A binder for the large ribosomal subunit protein uL18 of the Microgenomates group faced a surface of mixed chemistry. The site lay largely on strands, where aromatic and aliphatic side chains sat beside a rim rich in arginine and lysine. The problem was to cover the nonpolar part without stranding the charges around it.

Target sequence: MKKATKKTVKNYKRNRVVVFRSNQHIYVQIIDDSKGATLVSASDHEIKGTKNTEAQKLQETQKMQIARMVGKLLAEKAKKQKVGKAYFDRRGYKYHGRIKALAEGAREEGLDF

Starting binder, 88 residues: GESPLDRLWDRAYNLMMYVQKRKGMTEEEIEEILRRARRMLRKLRRFLRRYERYGDDAFEDAIMDIEDAIELLELLIRQLERERREAQ

All structures and outcomes here are computational predictions, and no effect on binding has been measured by experiment.

The binder began with helices 1 and 3 against the target. Its W9, L72 and L75 gathered around target F20; its Y13, M16, M17 and L72 met target Y27; and its D68 and E71 paired with target arginines. Each step mutated the parent, the best design up to that point.

In the first step, L48V and E60A in the binder were expected to leave affinity intact. Neither position, in helices 2 and 3 respectively, touched the target steadily before or after, which probably explained the tolerance. The parent was retained.

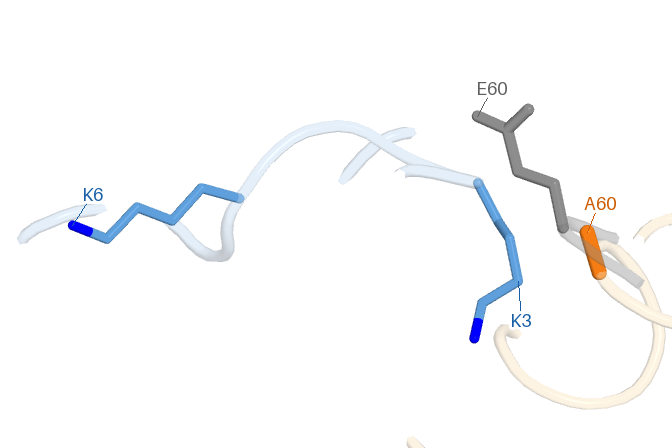
E60A near target K3 and K6, with the old side chain gray, the new one orange and target residues blue. Only one of the repeated predictions is pictured each time, with dashes for its possible hydrogen bonds; some don't hold up in repeat predictions, and the text doesn't count them.

With M16I, E71K and L75K, the predicted hold on the target became far looser. Binder M16 had rested on target Y27, E71 had formed salt bridges with target R16 and R91, and L75 had covered target F20 and I31. No reliable binding geometry emerged. The lysines plausibly brought repulsion to the arginines and charge to a nonpolar patch.

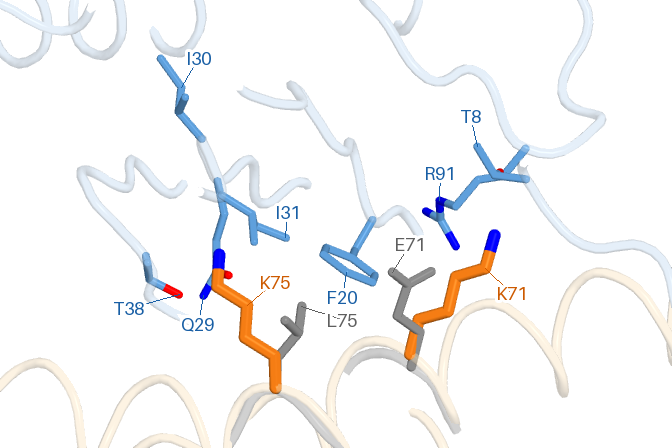
E71K and L75K, overlaid on the parent's pose, with target F20, I31 and R91.

When M17F was paired with E71Q, predicted binding suffered. Binder M17 had lain against target Y27, S43 and H45, where a rigid ring might fit less easily. Glutamine preserved the length of E71 but not the charge behind its salt bridges. Either could have accounted for the uncertain pose.

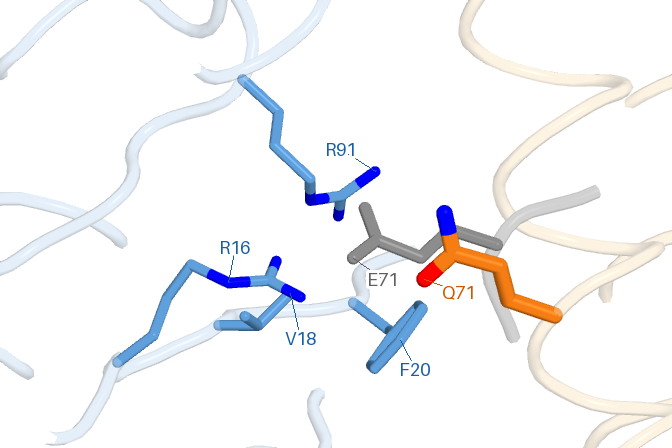
E71Q with target R16, F20 and R91.

G55D and L75Y were expected to lower affinity, and the variant could not be placed with confidence. Binder G55 was a loop residue without steady target contact. Tyrosine at 75 may have been too bulky or polar for the space leucine had filled against target F20 and I31.

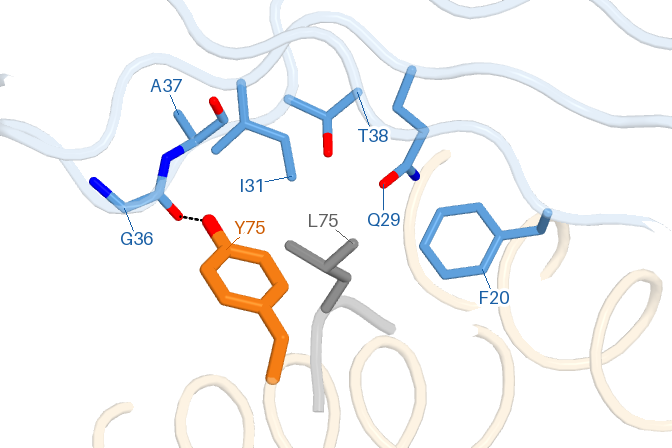
L75Y with target F20, Q29 and I31.

The next step, L48T with L72K, loosened the modeled hold and left the pose unresolved. Binder position 48 lay off the interface and had tolerated valine. L72 had contacted target F20 and Y27, so the likelier cause was the cost of stripping water from a lysine between those rings.

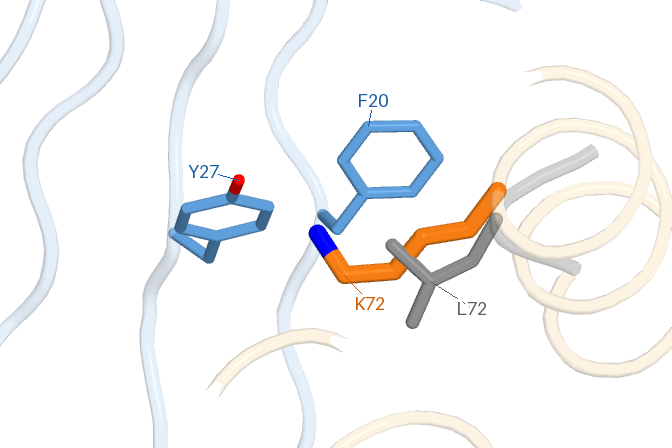
L72K, overlaid on the parent's pose, with target F20 and Y27.

For N14D with L75F, computed binding weakened, and no dependable arrangement was found. Binder N14, in helix 1, had no steady partner. Phenylalanine kept position 75 nonpolar, suggesting that shape also mattered beside target I31, although the aspartate could have contributed.

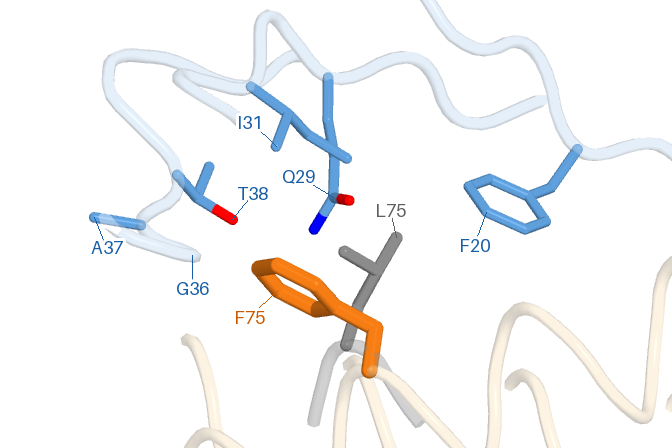
L75F with target F20, I31 and A37.

M17S and L72R were expected to reduce affinity. Serine was probably too short to reproduce methionine's contact with target Y27, while arginine again put a charge where leucine had met the target's rings. The complex had no well-defined geometry.

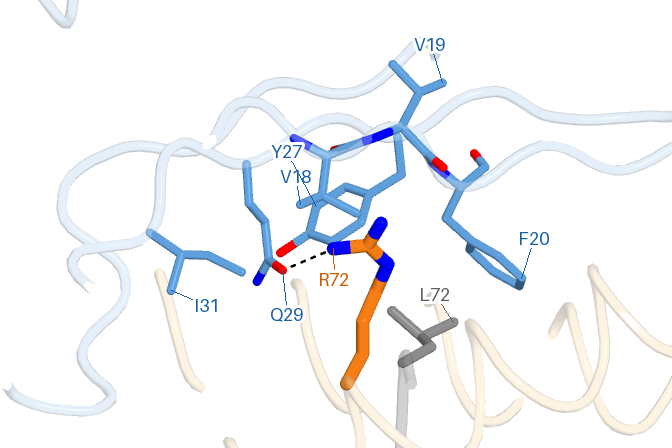
L72R with target V18, F20 and Y27.

With E52M, L75A and R78K, the predicted hold was looser and the placement doubtful. Binder E52 had made no steady target contact, and R78 had only grazed target G36. Truncating L75, which presumably uncovered target I31, was the most direct explanation.

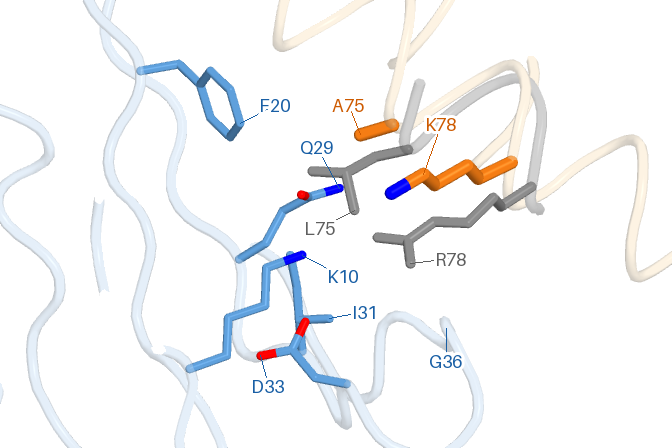
L75A and R78K with target F20, I31 and G36.

Under W9D, M64L and E67N, modeled binding suffered. Binder W9 had spanned target F20, R21 and S22, M64 had lain on target G92 and Y93, and E67 had brushed target K6. A small carboxylate seemed a poor cover for target F20, but without a trustworthy pose the three effects could not be separated.

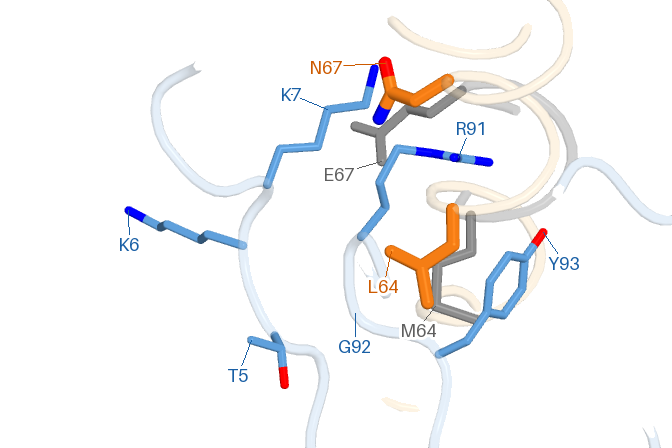
M64L and E67N with target K6, G92 and Y93.

E52D, G55A and L75V were expected to lower affinity, and again no pose was convincing. The first two lay outside the interface, while valine shortened the binder's reach toward target F20 and I31. Larger, smaller and charged replacements of L75 had all fared poorly, though always alongside other mutations. The starting design remained the parent.

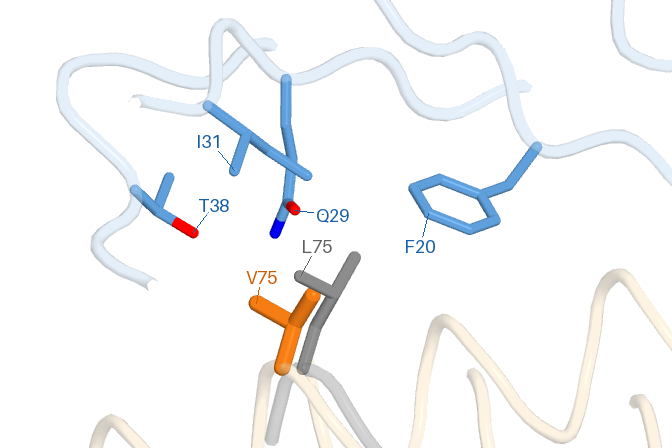
L75V with target F20 and I31.

With D6E, N14F and Q20D, all in helix 1, the predicted hold tightened. Binder E6 only skimmed target N23, as aspartate had. F14 gained contact with target H25, and D20 hydrogen-bonded to target Y27 and S41, whereas glutamine had scarcely reached Y27. A ring against histidine and a carboxylate accepting bonds from hydroxyls were both plausible gains. This variant became the parent.

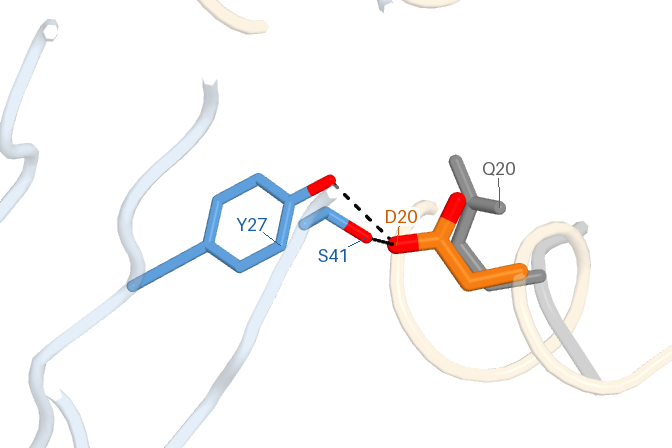
Q20D with target Y27 and S41.

When D20Q was combined with E71K, predicted binding declined and the pose became uncertain. The reversion removed the carboxylate that had bonded to target Y27 and S41, and the lysine faced target R16 and R91 with like charge. Every variant lacking binder E71 had fallen behind, consistent with a need for an acid there.

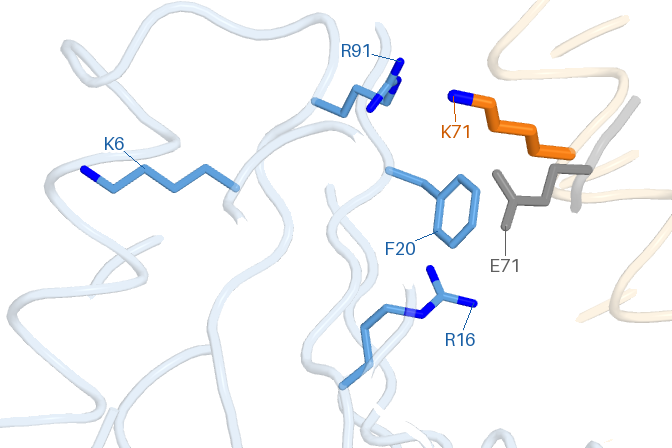
E71K with target R16, F20 and R91.

W9L and L72F were expected to raise affinity greatly. Binder W9 had touched target F20, R21, S22 and H25; leucine kept only F20. F72, however, extended beyond target F20 and Y27 to V18, V19 and Q29. The binder shifted, bringing its Y13 and M16 onto target F20 and its E60 onto target Y93. In exchange it lost the hydrogen bonds from its D20 to target Y27 and its D68 to target Y93, and the contact of its E71 with target F20. Shrinking one side chain while enlarging the other may have let the helices sit more snugly on the strands, but neither mutation was tested alone. Both passed into the new parent.

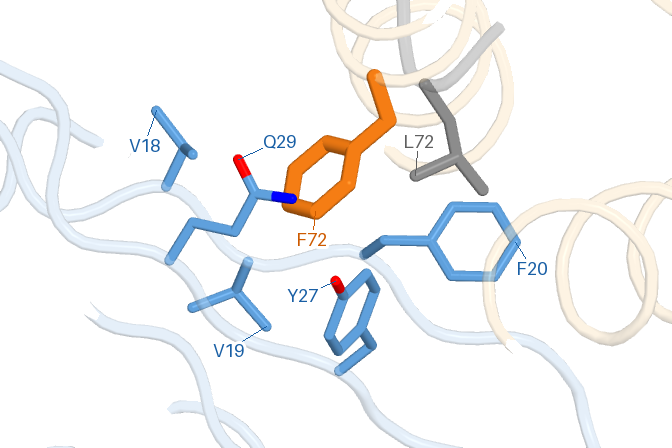
L72F with target V18, V19, F20, Y27 and Q29.

With Y13K, E52D and D65W, the modeled hold was far looser, and no credible pose remained. Binder Y13 had contacted target F20, H25 and Y27 while hydrogen-bonding to target D44 and the backbone of H45, a double role that lysine could hardly fill. Tryptophan also removed the salt bridge from binder D65 to target R21, while position 52 had no steady contact to lose.

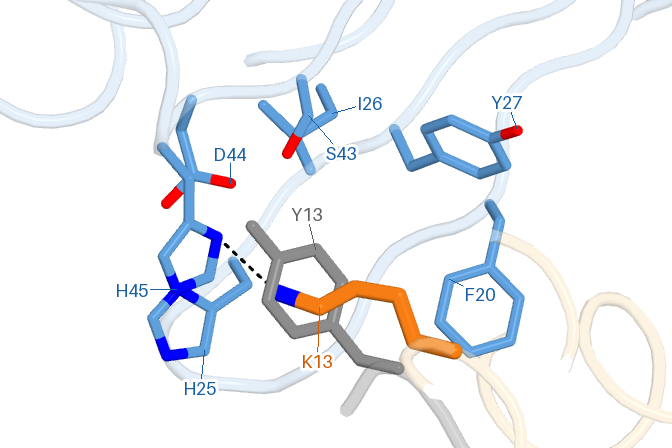
Y13K with target F20, H25, Y27, D44 and H45.

For M64E, D65I and A69G, all in helix 3, predicted binding improved. Binder E64 still rested on target Y93, I65 lay against target R21 without the former salt bridge, and G69 retained little of alanine's contact with target F20. Binder D68 took over the pairing with target R21, and binder D61 traded a hydrogen bond to target H96 for a salt bridge with target K94. Binder E60 left target Y93, and binder E67 lost a salt bridge with target R91. The rearranged ion pairs may have suited the basic rim better, though the contacts singled out no cause. All three mutations were carried forward.

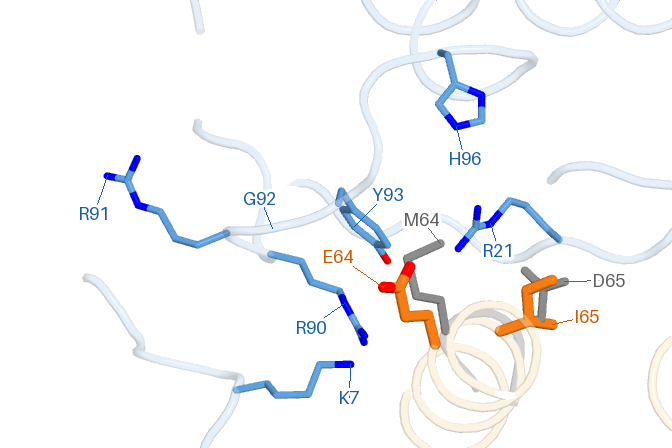
M64E and D65I with target R21, R90 and Y93.

M16Q and Q79R were expected to leave affinity about unchanged. Binder Q16 kept contact with target Y27 but lost F20, and position 79 had no steady partner in either form. Binder F72 withdrew from target V18, V19 and Q29, perhaps offset by binder D20 regaining its bond to target Y27 and binder R78 settling on target G36. The parent stood.

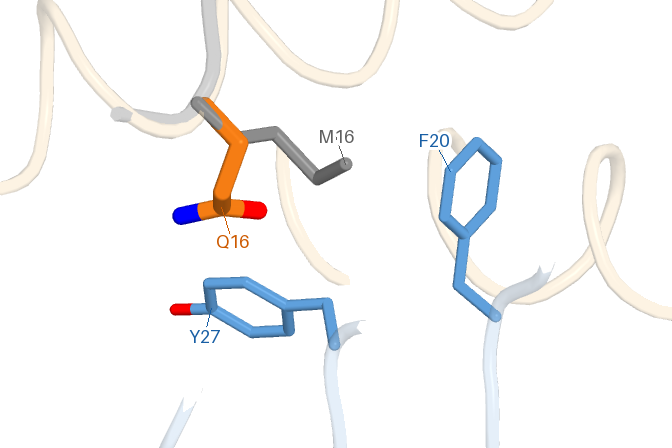
M16Q with target F20 and Y27.

The best design therefore carried D6E, W9L, N14F, Q20D, M64E, D65I, A69G and L72F. It had a confidently modeled interface and was predicted to bind far better than the start.

Final binder: GESPLERLLDRAYFLMMYVDKRKGMTEEEIEEILRRARRMLRKLRRFLRRYERYGDDAFEDAIEIIEDGIEFLELLIRQLERERREAQ

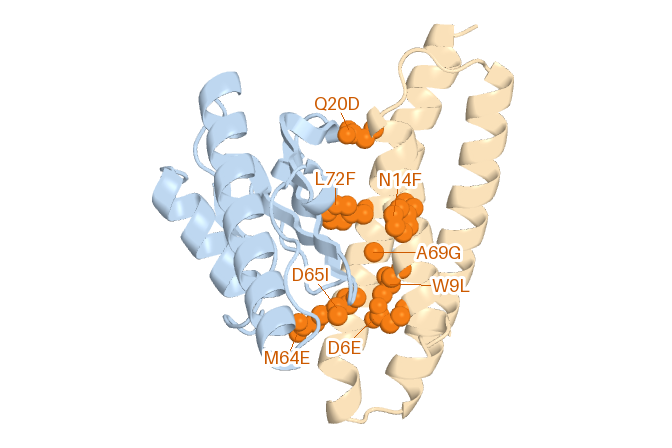
The final complex, with the target pale blue, the binder pale orange and side chains that differ from the start as orange spheres.

The predictions favored a nonpolar center over target F20 and Y27, built from binder F72 paired with the smaller L9 and flanked by M16 and M17. They favored tyrosine at binder position 13, for both its ring and its hydroxyl, leucine at 75 against target I31, and possibly a ring at 14 against target H25. Around this center they favored acids: binder E71 for target R16, D68 for target R21 and R90, E67 for target K7 and R90, and D61 for target K94. The changes to avoid, all inferred from combined mutations, were positive charge at binder positions 13, 71, 72 and 75, aspartate at 9, loss of the acid at 71, and a larger or smaller side chain at 17 or 75.